Student: The target is a bacterial histidine kinase dimerization/phospho-acceptor domain-containing protein.

Target sequence: SLGELTAGIAHEIQNPLNFVNNFSELNVELIEELKGIRKKVEGDRIQGIGNREQEEEILNDIRENSEKINHHGQRAASIVKGMLQHSRS

Starting antibody Fv, numbered sequentially along each chain: VH: EVQLQQSGVELVRAGSSVKMSCKASGYYFKFYLNNWVKQRPGQGLEWIGYNDPRKDKTAYNEKFKGKTTLTVDKSSSTAYMQLRSLTSEDSAVYFCARSVDGPYYSAFDYWGQGTTLTVSS VL: DIQMTQIPSSLSASLGDRVSISCRASQDISKRLNWYQQKPDGTIKLLIYFTDDLESGVPSRFSGSGSGTDYSLTISNLEQEDIATYFCQQYEELPWTFGGGTKLEIK

A model of the two together, with the target as the first chain:
């Protein structure tokens, strides 16, 4: 039925959006952690050296998460493109 | 650049204990789960448990709960697994592996090289 | 615990072949299934997460499918580097569990 087809397509789009939301939320938490670390750097030279390594780790993690966000965003766009092709044929 | 470097080969006597380590680098240790997995020849892979350093939580496979203790040291980005009351059934390769806790992405995306444990009688 | 049954336990195929590995869960796992590759030197890497999503850097000749209790990994156009043991793993509920593995050889 049309209702079953629509629900199936909605479920397919929901999955990549859930990945986007999950990694976006993690990135927000990582950014807040980074801001906290940078605040500490000004107060302690030795702690500052260790914190720079942690900052670079956080930045790498944000980059990896953002790559997954992009991947799943592209997957959602591909599903929408397929829906548009189906509706015109 | 993400690396999980495990401690070296262990040869120990039955009845004793062993503690092995998994040193993480290249990622922010606090925000990821550290998992441990056992592989015996011919028996595939068994999940032992994880530490969640962000939430200070540990989860165990019930099968291993009396056998193992899983800990982390956040300051050194190192996870530890202690096995106690060793028997020949504990002889295996033990892996540590990283994961992100989430409803759709909870995969072991980076693995250590494994630590071989041999328990002699 | 959710039991994962993986078939076949071993598989022999030729370069360029297309092969499929089956993974069946004892209950619905809602697509929460990963695939791992263990090379002969013992190193393990993630291939596919959440049934059909390729991990970064994994060749597109690997694909996954399935739902409910029945899942599969397909490798098209087999290459020499695909010699490995493959494991499925569910993460619907603790404890996480793995299939028994499929050892792939190229004849």
């Amino acid at each position: 039925s049309l209702g079953e087809l629509t629900a199936g397509i909605a479920h397919e789009i929901q999955n990549p959006l859930n990945f986007v939301n999950n990694f976006s939320e993690l990135n927000v938490e990582l950014i807040e952690e980074l801001k906290g670390i940078r605040k500490k750097v000004e107060g302690d030279r030795i702690q500052g050296i260790g914190n720079r390594e942690q900052e670079e780790e956080i930045l790498n993690d944000i980059r990896e998460n953002s790559e997954k966000i992009n991947h799943h965003g592209q997957r959602a766009a591909s599903i929408v493109k397929g829906m548009l092709q189906h509706s015109r044929s | 650049e993400v690396q999980l470097q495990q401690s070296g080969v262990e040869l120990v006597r039955a009845g004793s204990s062993v503690k092995m380590s998994c040193k993480a680098s290249g990622y922010y240790f606090k925000f990821y789960l550290n998992n441990w997995v056992k592989q015996r020849p011919g028996q595939g892979l068994e999940w032992i448990g994880y530490n969640d350093p962000r939430k200070d939580k540990t989860a165990y496979n019930e099968k291993f709960k009396g056998k193992t203790t899983l800990t982390v040291d956040k300051s050194s980005s190192t996870a530890y697994m202690q096995l106690r009351s060793l028997t020949s059934e504990d002889s295996a390769v033990y892996f540590c592996a990283r994961s992100v806790d989430g409803p759709y992405y909870s995969a072991f995306d980076y693995w250590g090289q494994g630590t071989t444990l041999t328990v002699s009688s | 615990d959710i039991q994962m049954t993986q078939i076949p336990s071993s598989l022999s195929a030729s370069l360029g072949d297309r092969v499929s590995i089956s993974c069946r869960a004892s209950q619905d796992i809602s697509k929460r299934l990963n695939w791992y590759q263990q090379k002969p030197d013992g190193t393990i890497k993630l291939l596919i997460y959440f049934t059909d999503d390729l991990e970064s850097g994994v060749p597109s000749r690997f694909s996954g499918s399935g739902s409910g209790t029945d899942y599969s990994l397909t490798i098209s156009n087999l290459e020499q580097e695909d010699i490995a043991t493959y494991f499925c793993q569910q993460y619907e509920e603790l404890p996480w569990t793995f299939g028994g593995g499929t050892k792939l050889e190229i004849k």

Every structure here is a computed model, and every verdict on binding is a prediction drawn from it rather than a measurement.

What does heavy F31→M/P53→L do?

Tutor: It is predicted to be helpful. In CDR-H1, heavy F31 lies against target L26, E29, L30 and E33, while methionine keeps to E29 and L30. Heavy Y28 now reaches target L30, and heavy V100 meets target L26, so a flexible, nonpolar side chain may let its neighbors settle closer. Heavy 53, in CDR-H2, has no lasting contact either way, but could affect loop shape and share the credit. This mutant becomes the incumbent.

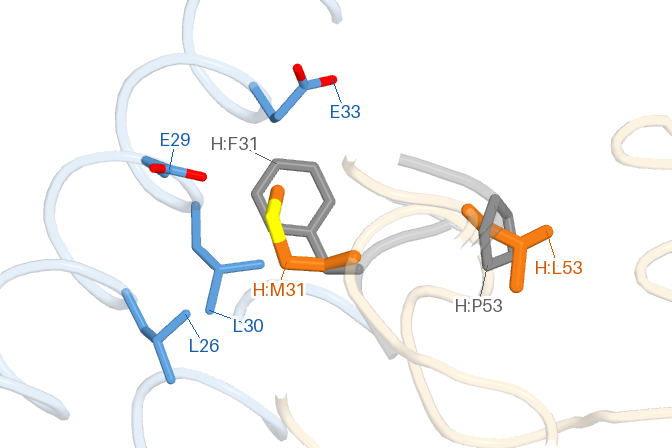
Heavy F31→M/P53→L near target L26, E29, L30 and E33, with old side chains gray, new ones orange and target residues blue. Here and below, any dashes link polar atoms that lie close in one sampled model; some don't hold up in repeat predictions, and the text doesn't count them.

Student: And light D52→E?

Tutor: The modelled interaction is essentially unchanged. In the incumbent, this CDR-L2 aspartate has no stable partner, while the longer glutamate forms a salt bridge with target R75. Light D53 already pairs with that arginine, which may be why another acid adds little. The incumbent stays.

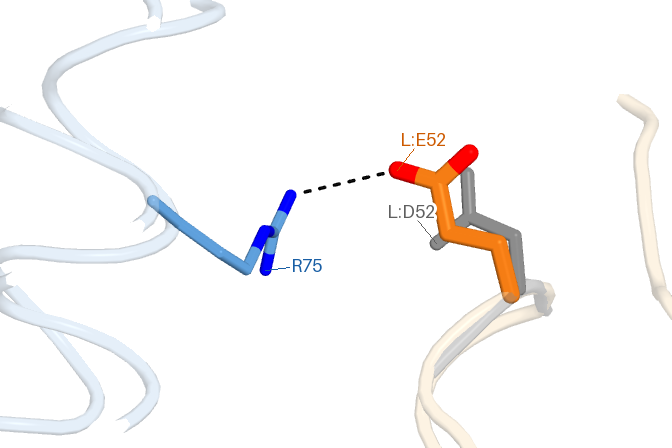
Light D52→E beside target R75.

Student: What about heavy Y28→F with light Y49→L?

Tutor: That mutant is predicted to bind worse. Without its hydroxyl, heavy 28 loses the hydrogen bond to target E33, along with contact to I37 and Q54. Light Y49, a framework residue, touches target F19 and H72 and hydrogen-bonds to the histidine; leucine keeps none of this. Target K68 also trades light E55 for heavy-chain partners. Either lost tyrosine could account for the decline.

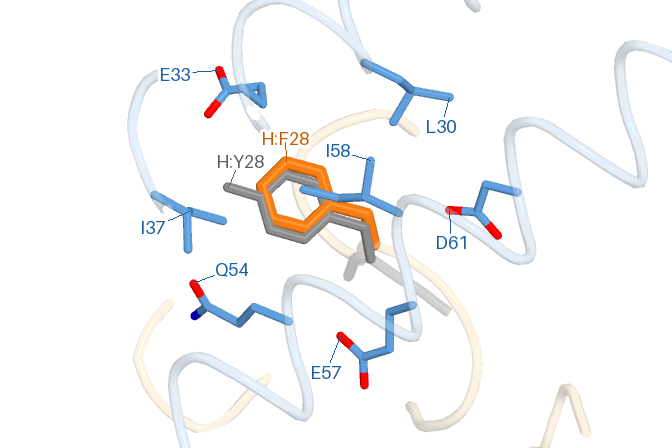
Heavy Y28→F among target L30, E33, I37, Q54, I58 and D61.

Student: How does heavy V100→I with light Y49→D fare?

Tutor: It is predicted to be harmless, with no gain to carry forward. In CDR-H3, isoleucine covers target L26 as valine does. Aspartate at light 49 gives up target H72 and only grazes F19, and heavy Y105 leaves target K68. However, light D52 gains a salt bridge to target R75 and light D53 a hydrogen bond to target H71, which may compensate.

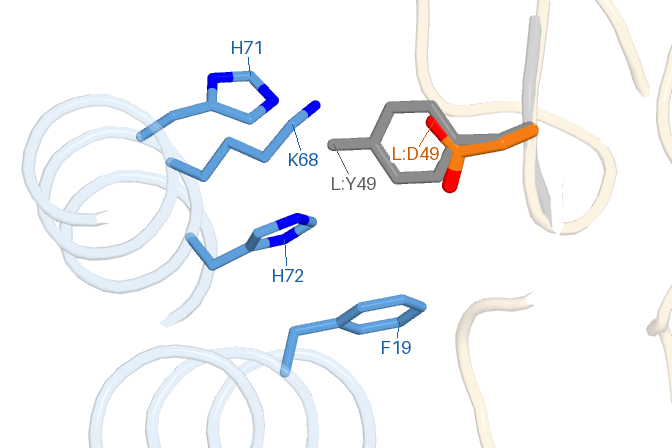
Light Y49→D near target F19, K68, H71 and H72.

Student: What happens with heavy M31→N?

Tutor: The modelled interaction gets much weaker. Asparagine still touches target L30 but loses E29, and neighboring heavy Y32 loses its hydrogen bond to target D61. This mutation comes alone, so position 31 clearly matters in the model. A short polar amide is probably a poor cover for leucine and the carbon stem of glutamate.

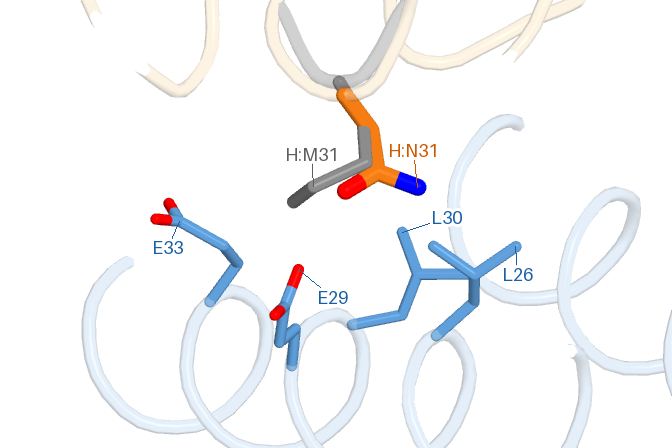
Heavy M31→N facing target L26, E29, L30 and E33.

Student: And heavy Y104→R with light Y49→L?

Tutor: The pair is predicted to be harmful. Heavy Y104, in CDR-H3, rests against target N18 and F19 and hydrogen-bonds to N18; arginine merely touches N18. Light L49 reaches target F19 but not H72. Salt bridges from heavy R98 to target E64 and light E55 to target K68 also vanish. Both mutants with light L49 lose that K68 bridge, which casts suspicion on the leucine without clearing the arginine.

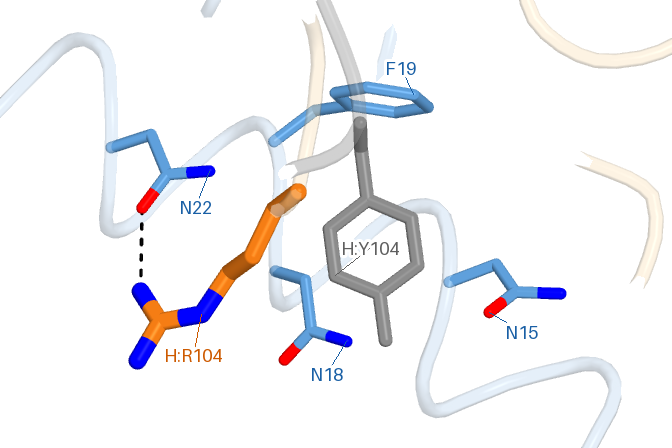
Light from the side chains aside, heavy Y104→R is shown near target N15, N18, F19 and N22.

Student: What comes of heavy M31→V/R54→A?

Tutor: It is predicted to bind worse. Valine actually touches more of the helix, spanning target L26, E29, L30 and E33. But alanine in CDR-H2 cannot replace heavy R54's salt bridge to target E29, and further off, heavy R98 parts from target E64 and heavy Y105 from target K68. The lost charge pairs may outweigh the wider contact, though valine is not tested separately.

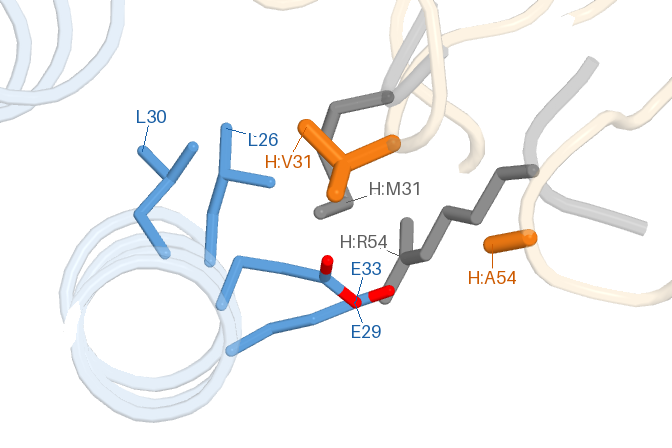
Heavy M31→V/R54→A beside target L26, E29, L30 and E33.

Student: What about light F50→Y?

Tutor: It is predicted to be harmless, and the incumbent stands. Either ring at this CDR-L2 position lies against target N15 and F19. The added hydroxyl finds no partner, so the shared ring seems to do the work.

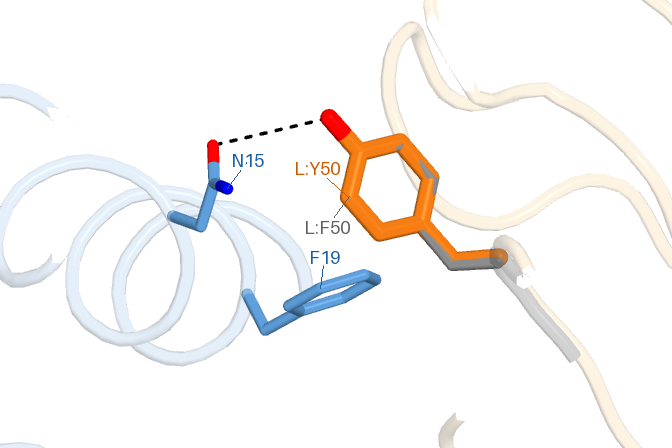
Light F50→Y next to target N15 and F19.

Student: And heavy M31→E/R54→V?

Tutor: This one is predicted to bind far worse. The model cannot place the antibody reliably, so there are no new contacts to read. Plausibly, the trouble is charge: glutamate replaces methionine near target E29 and E33, just as the arginine that paired with E29 disappears.

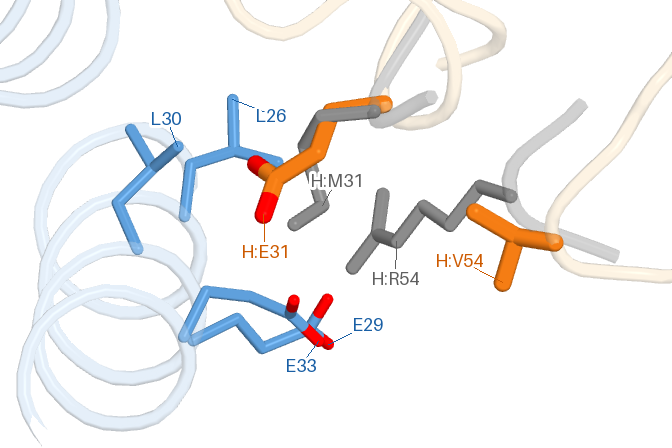
Heavy M31→E/R54→V laid onto the incumbent's pose, near target L26, E29, L30 and E33.

Student: What does light S30→E/D53→E do?

Tutor: The modelled interaction stays about level. Light 30, in CDR-L1, makes no persistent contact before or after. Glutamate at light 53 preserves the salt bridge to target R75 and adds contact with F19 and H72, but that brings no evident benefit, so neither mutation is kept.

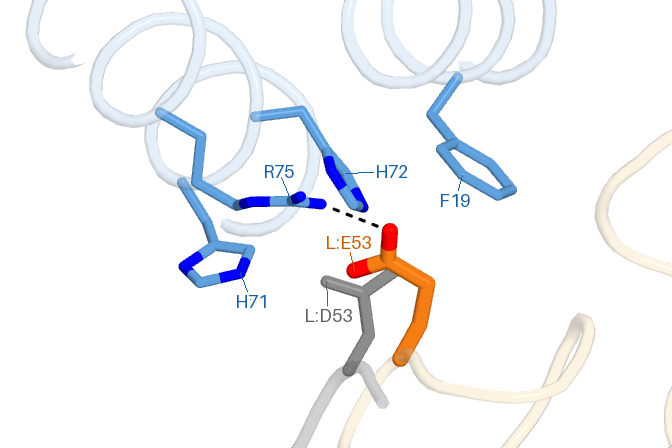
Light D53→E among target F19, H71, H72 and R75.

Student: How about heavy V100→E/Y104→W?

Tutor: It is predicted to be harmless, though no improvement. Glutamate exchanges valine's nonpolar contact with target L26 for a hydrogen bond to target N22. Tryptophan still covers target N18 and F19 but drops the hydrogen bond to N18, and heavy Y105 slips off target F19. Gains and losses may roughly cancel.

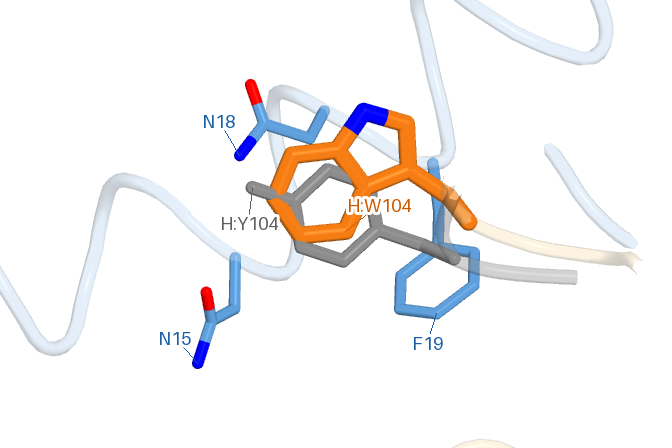
Heavy Y104→W by target N15, N18 and F19.

Student: And heavy Y104→Q with light D53→L?

Tutor: Predicted binding hardly moves. Glutamine stays against target N18 and F19, without the hydrogen bond. Leucine replaces the salt bridge to target R75 with nonpolar contact to R75 and F19, while heavy Y105 loses target K68. Apparently neither a ring at heavy 104 nor a charge at light 53 is essential. The incumbent remains.

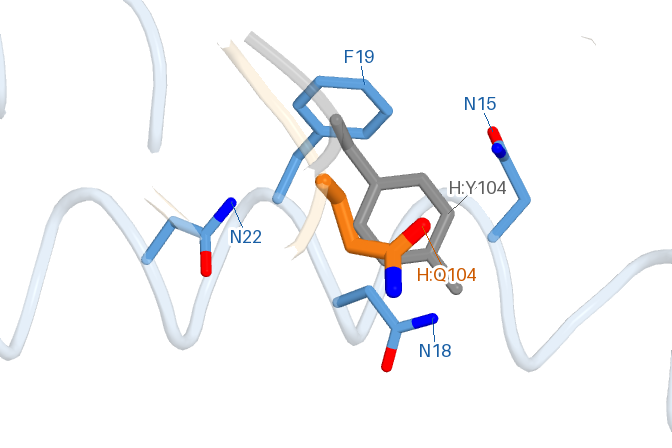
Heavy Y104→Q near target N15, N18, F19 and N22.

Student: What happens with heavy G102→L?

Tutor: The modelled interaction gets stronger. Glycine in CDR-H3 only brushes target N22, whereas leucine nestles against N22 and F23. Heavy Y104 now also touches target N22 and forms a backbone hydrogen bond with it, and light D53 meets target H72. This mutation alone earns the gain, probably by filling empty space beside an aromatic ring and steadying the loop. It joins the incumbent.

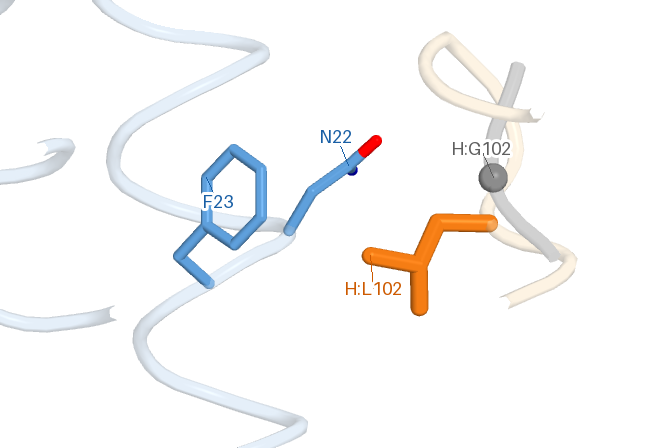
Heavy G102→L beside target N22 and F23.

Student: What about heavy F108→M with light D53→E?

Tutor: The pair is predicted to be harmless and is not adopted. Heavy 108, in CDR-H3, has no regular target contact with either side chain. Light E53 keeps target H72 and adds F19, but this time loses the salt bridge to R75, again suggesting that the bridge is dispensable.

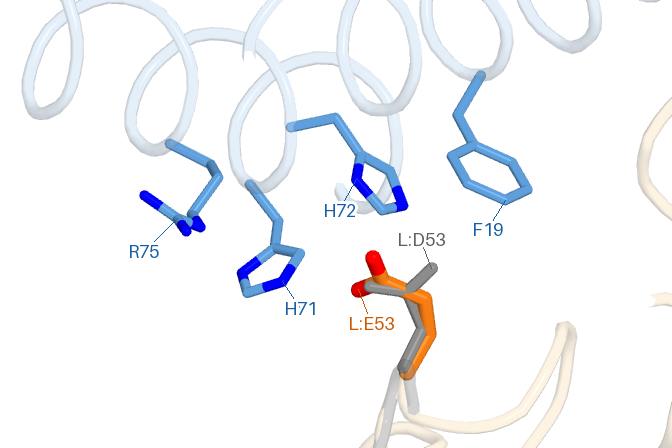
Light D53→E near target F19, H71, H72 and R75.

Student: And heavy L33→V with light S30→D?

Tutor: This mutant is predicted to bind better. Neither position, in CDR-H1 or CDR-L1, holds a contact with the target before or after, and heavy Y32 even loses its hydrogen bond to target D61. The contacts do not explain the gain, and neither mutation can be credited alone. Both enter the incumbent.

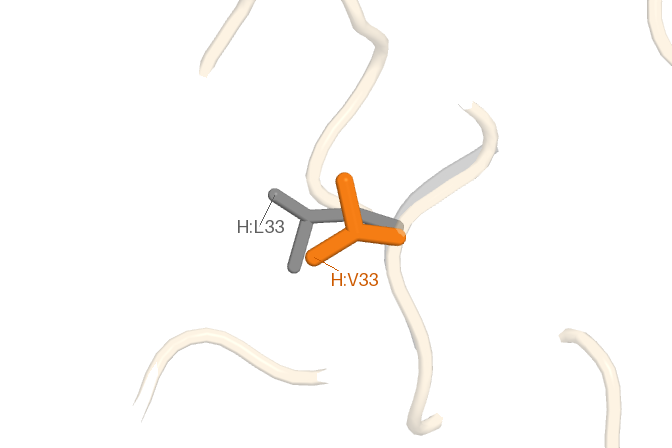
Heavy L33→V, with no target residue close enough to be drawn.

Student: How does heavy R54→N/Y105→F fare?

Tutor: It is predicted to be very harmful. In the incumbent, heavy R54 forms salt bridges with target E25 and E29; asparagine offers only a hydrogen bond to E29. Phenylalanine at heavy 105, in CDR-H3, retains tyrosine's contacts with target F19, F23 and K68, and heavy Y32 regains its bond to target D61. Losing the positive charge is the likelier cause, although the missing hydroxyl may contribute.

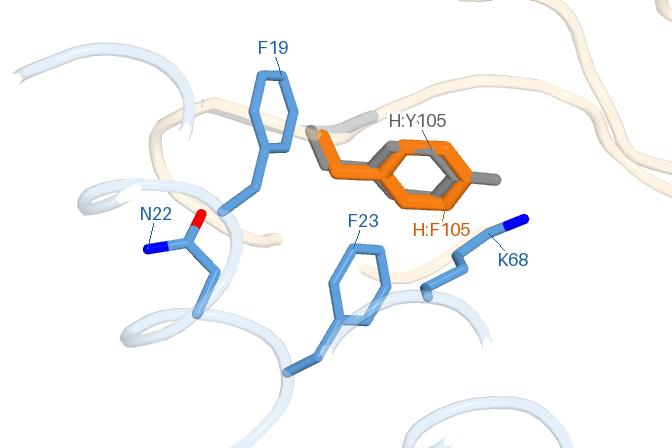
Heavy Y105→F among target F19, N22, F23 and K68.

Student: What about heavy Y105→F with light Y49→F?

Tutor: The modelled interaction gets weaker. Heavy F105 now holds only target F23, letting go of F19 and K68. Light F49 keeps target F19 but loses H72, hydrogen bond included. Both rings survive, so at least one hydroxyl seems to matter, perhaps by keeping its ring in position.

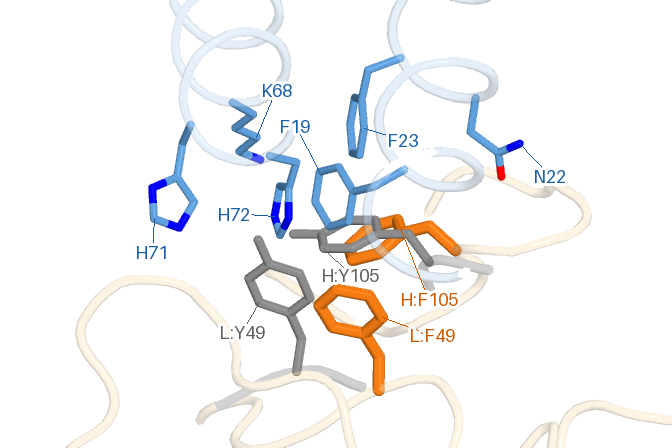
Heavy Y105→F and light Y49→F around target F19, F23, K68 and H72.

Student: And heavy R98→Y with light Y49→R?

Tutor: That mutant is predicted to bind much worse, and no trustworthy arrangement of the complex emerges. Tyrosine cannot reproduce the salt bridge from heavy R98, in CDR-H3, to target E64. Arginine at light 49 replaces the ring serving target F19 and H72, and would bring positive charge near target K68. Either could be responsible.

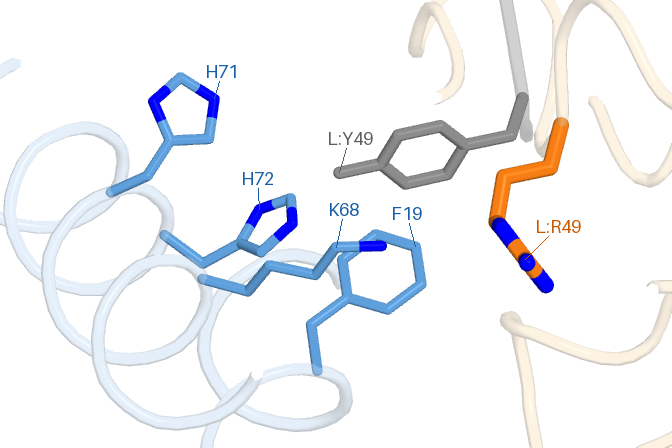
Light Y49→R near target F19, K68, H71 and H72.

Student: Which design comes out best overall?

Tutor: The incumbent carrying heavy F31→M/L33→V/P53→L/G102→L and light S30→D. It is predicted to bind far better than the starting antibody, with a confidently modelled interface.

Its sequence: VH: EVQLQQSGVELVRAGSSVKMSCKASGYYFKMYVNNWVKQRPGQGLEWIGYNDLRKDKTAYNEKFKGKTTLTVDKSSSTAYMQLRSLTSEDSAVYFCARSVDLPYYSAFDYWGQGTTLTVSS VL: DIQMTQIPSSLSASLGDRVSISCRASQDIDKRLNWYQQKPDGTIKLLIYFTDDLESGVPSRFSGSGSGTDYSLTISNLEQEDIATYFCQQYEELPWTFGGGTKLEIK

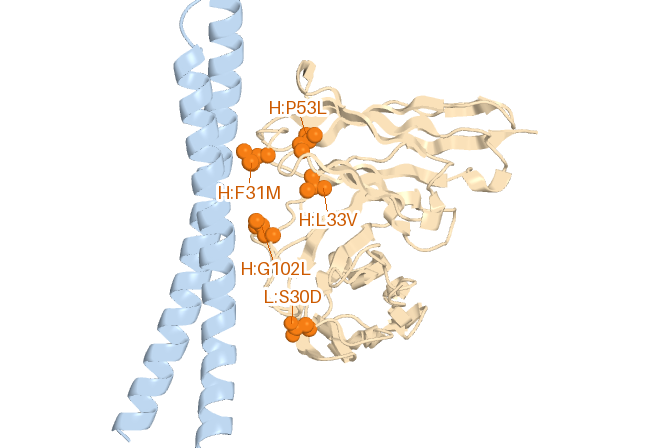
The final complex, with the target pale blue, the binder pale orange and side chains that differ from the start as orange spheres.

Student: So what does this target want from a binder?

Tutor: The predictions favor nonpolar cover for its exposed helical surface: methionine at heavy 31 over target L26 and L30, and leucine at heavy 102 against target N22 and F23. Those two positions have the clearest evidence, from single mutations.

They also favor arginines at heavy 54, facing target E25 and E29, and heavy 98, facing target E64, with light E55 opposite target K68. Tyrosines suit heavy 28 by target E33, heavy 105 by target F19 and F23, and light 49 by target H72. Support for these comes from contacts and paired mutations, so it is less certain, and aspartate at light 49 is tolerated in one pairing.

Heavy 100 and 104 and light 50, 52 and 53 accept some substitutions without predicted gain. The changes to avoid are a short polar or acidic side chain at heavy 31, removing either arginine, stripping the hydroxyls from those tyrosines, and leucine or arginine at light 49.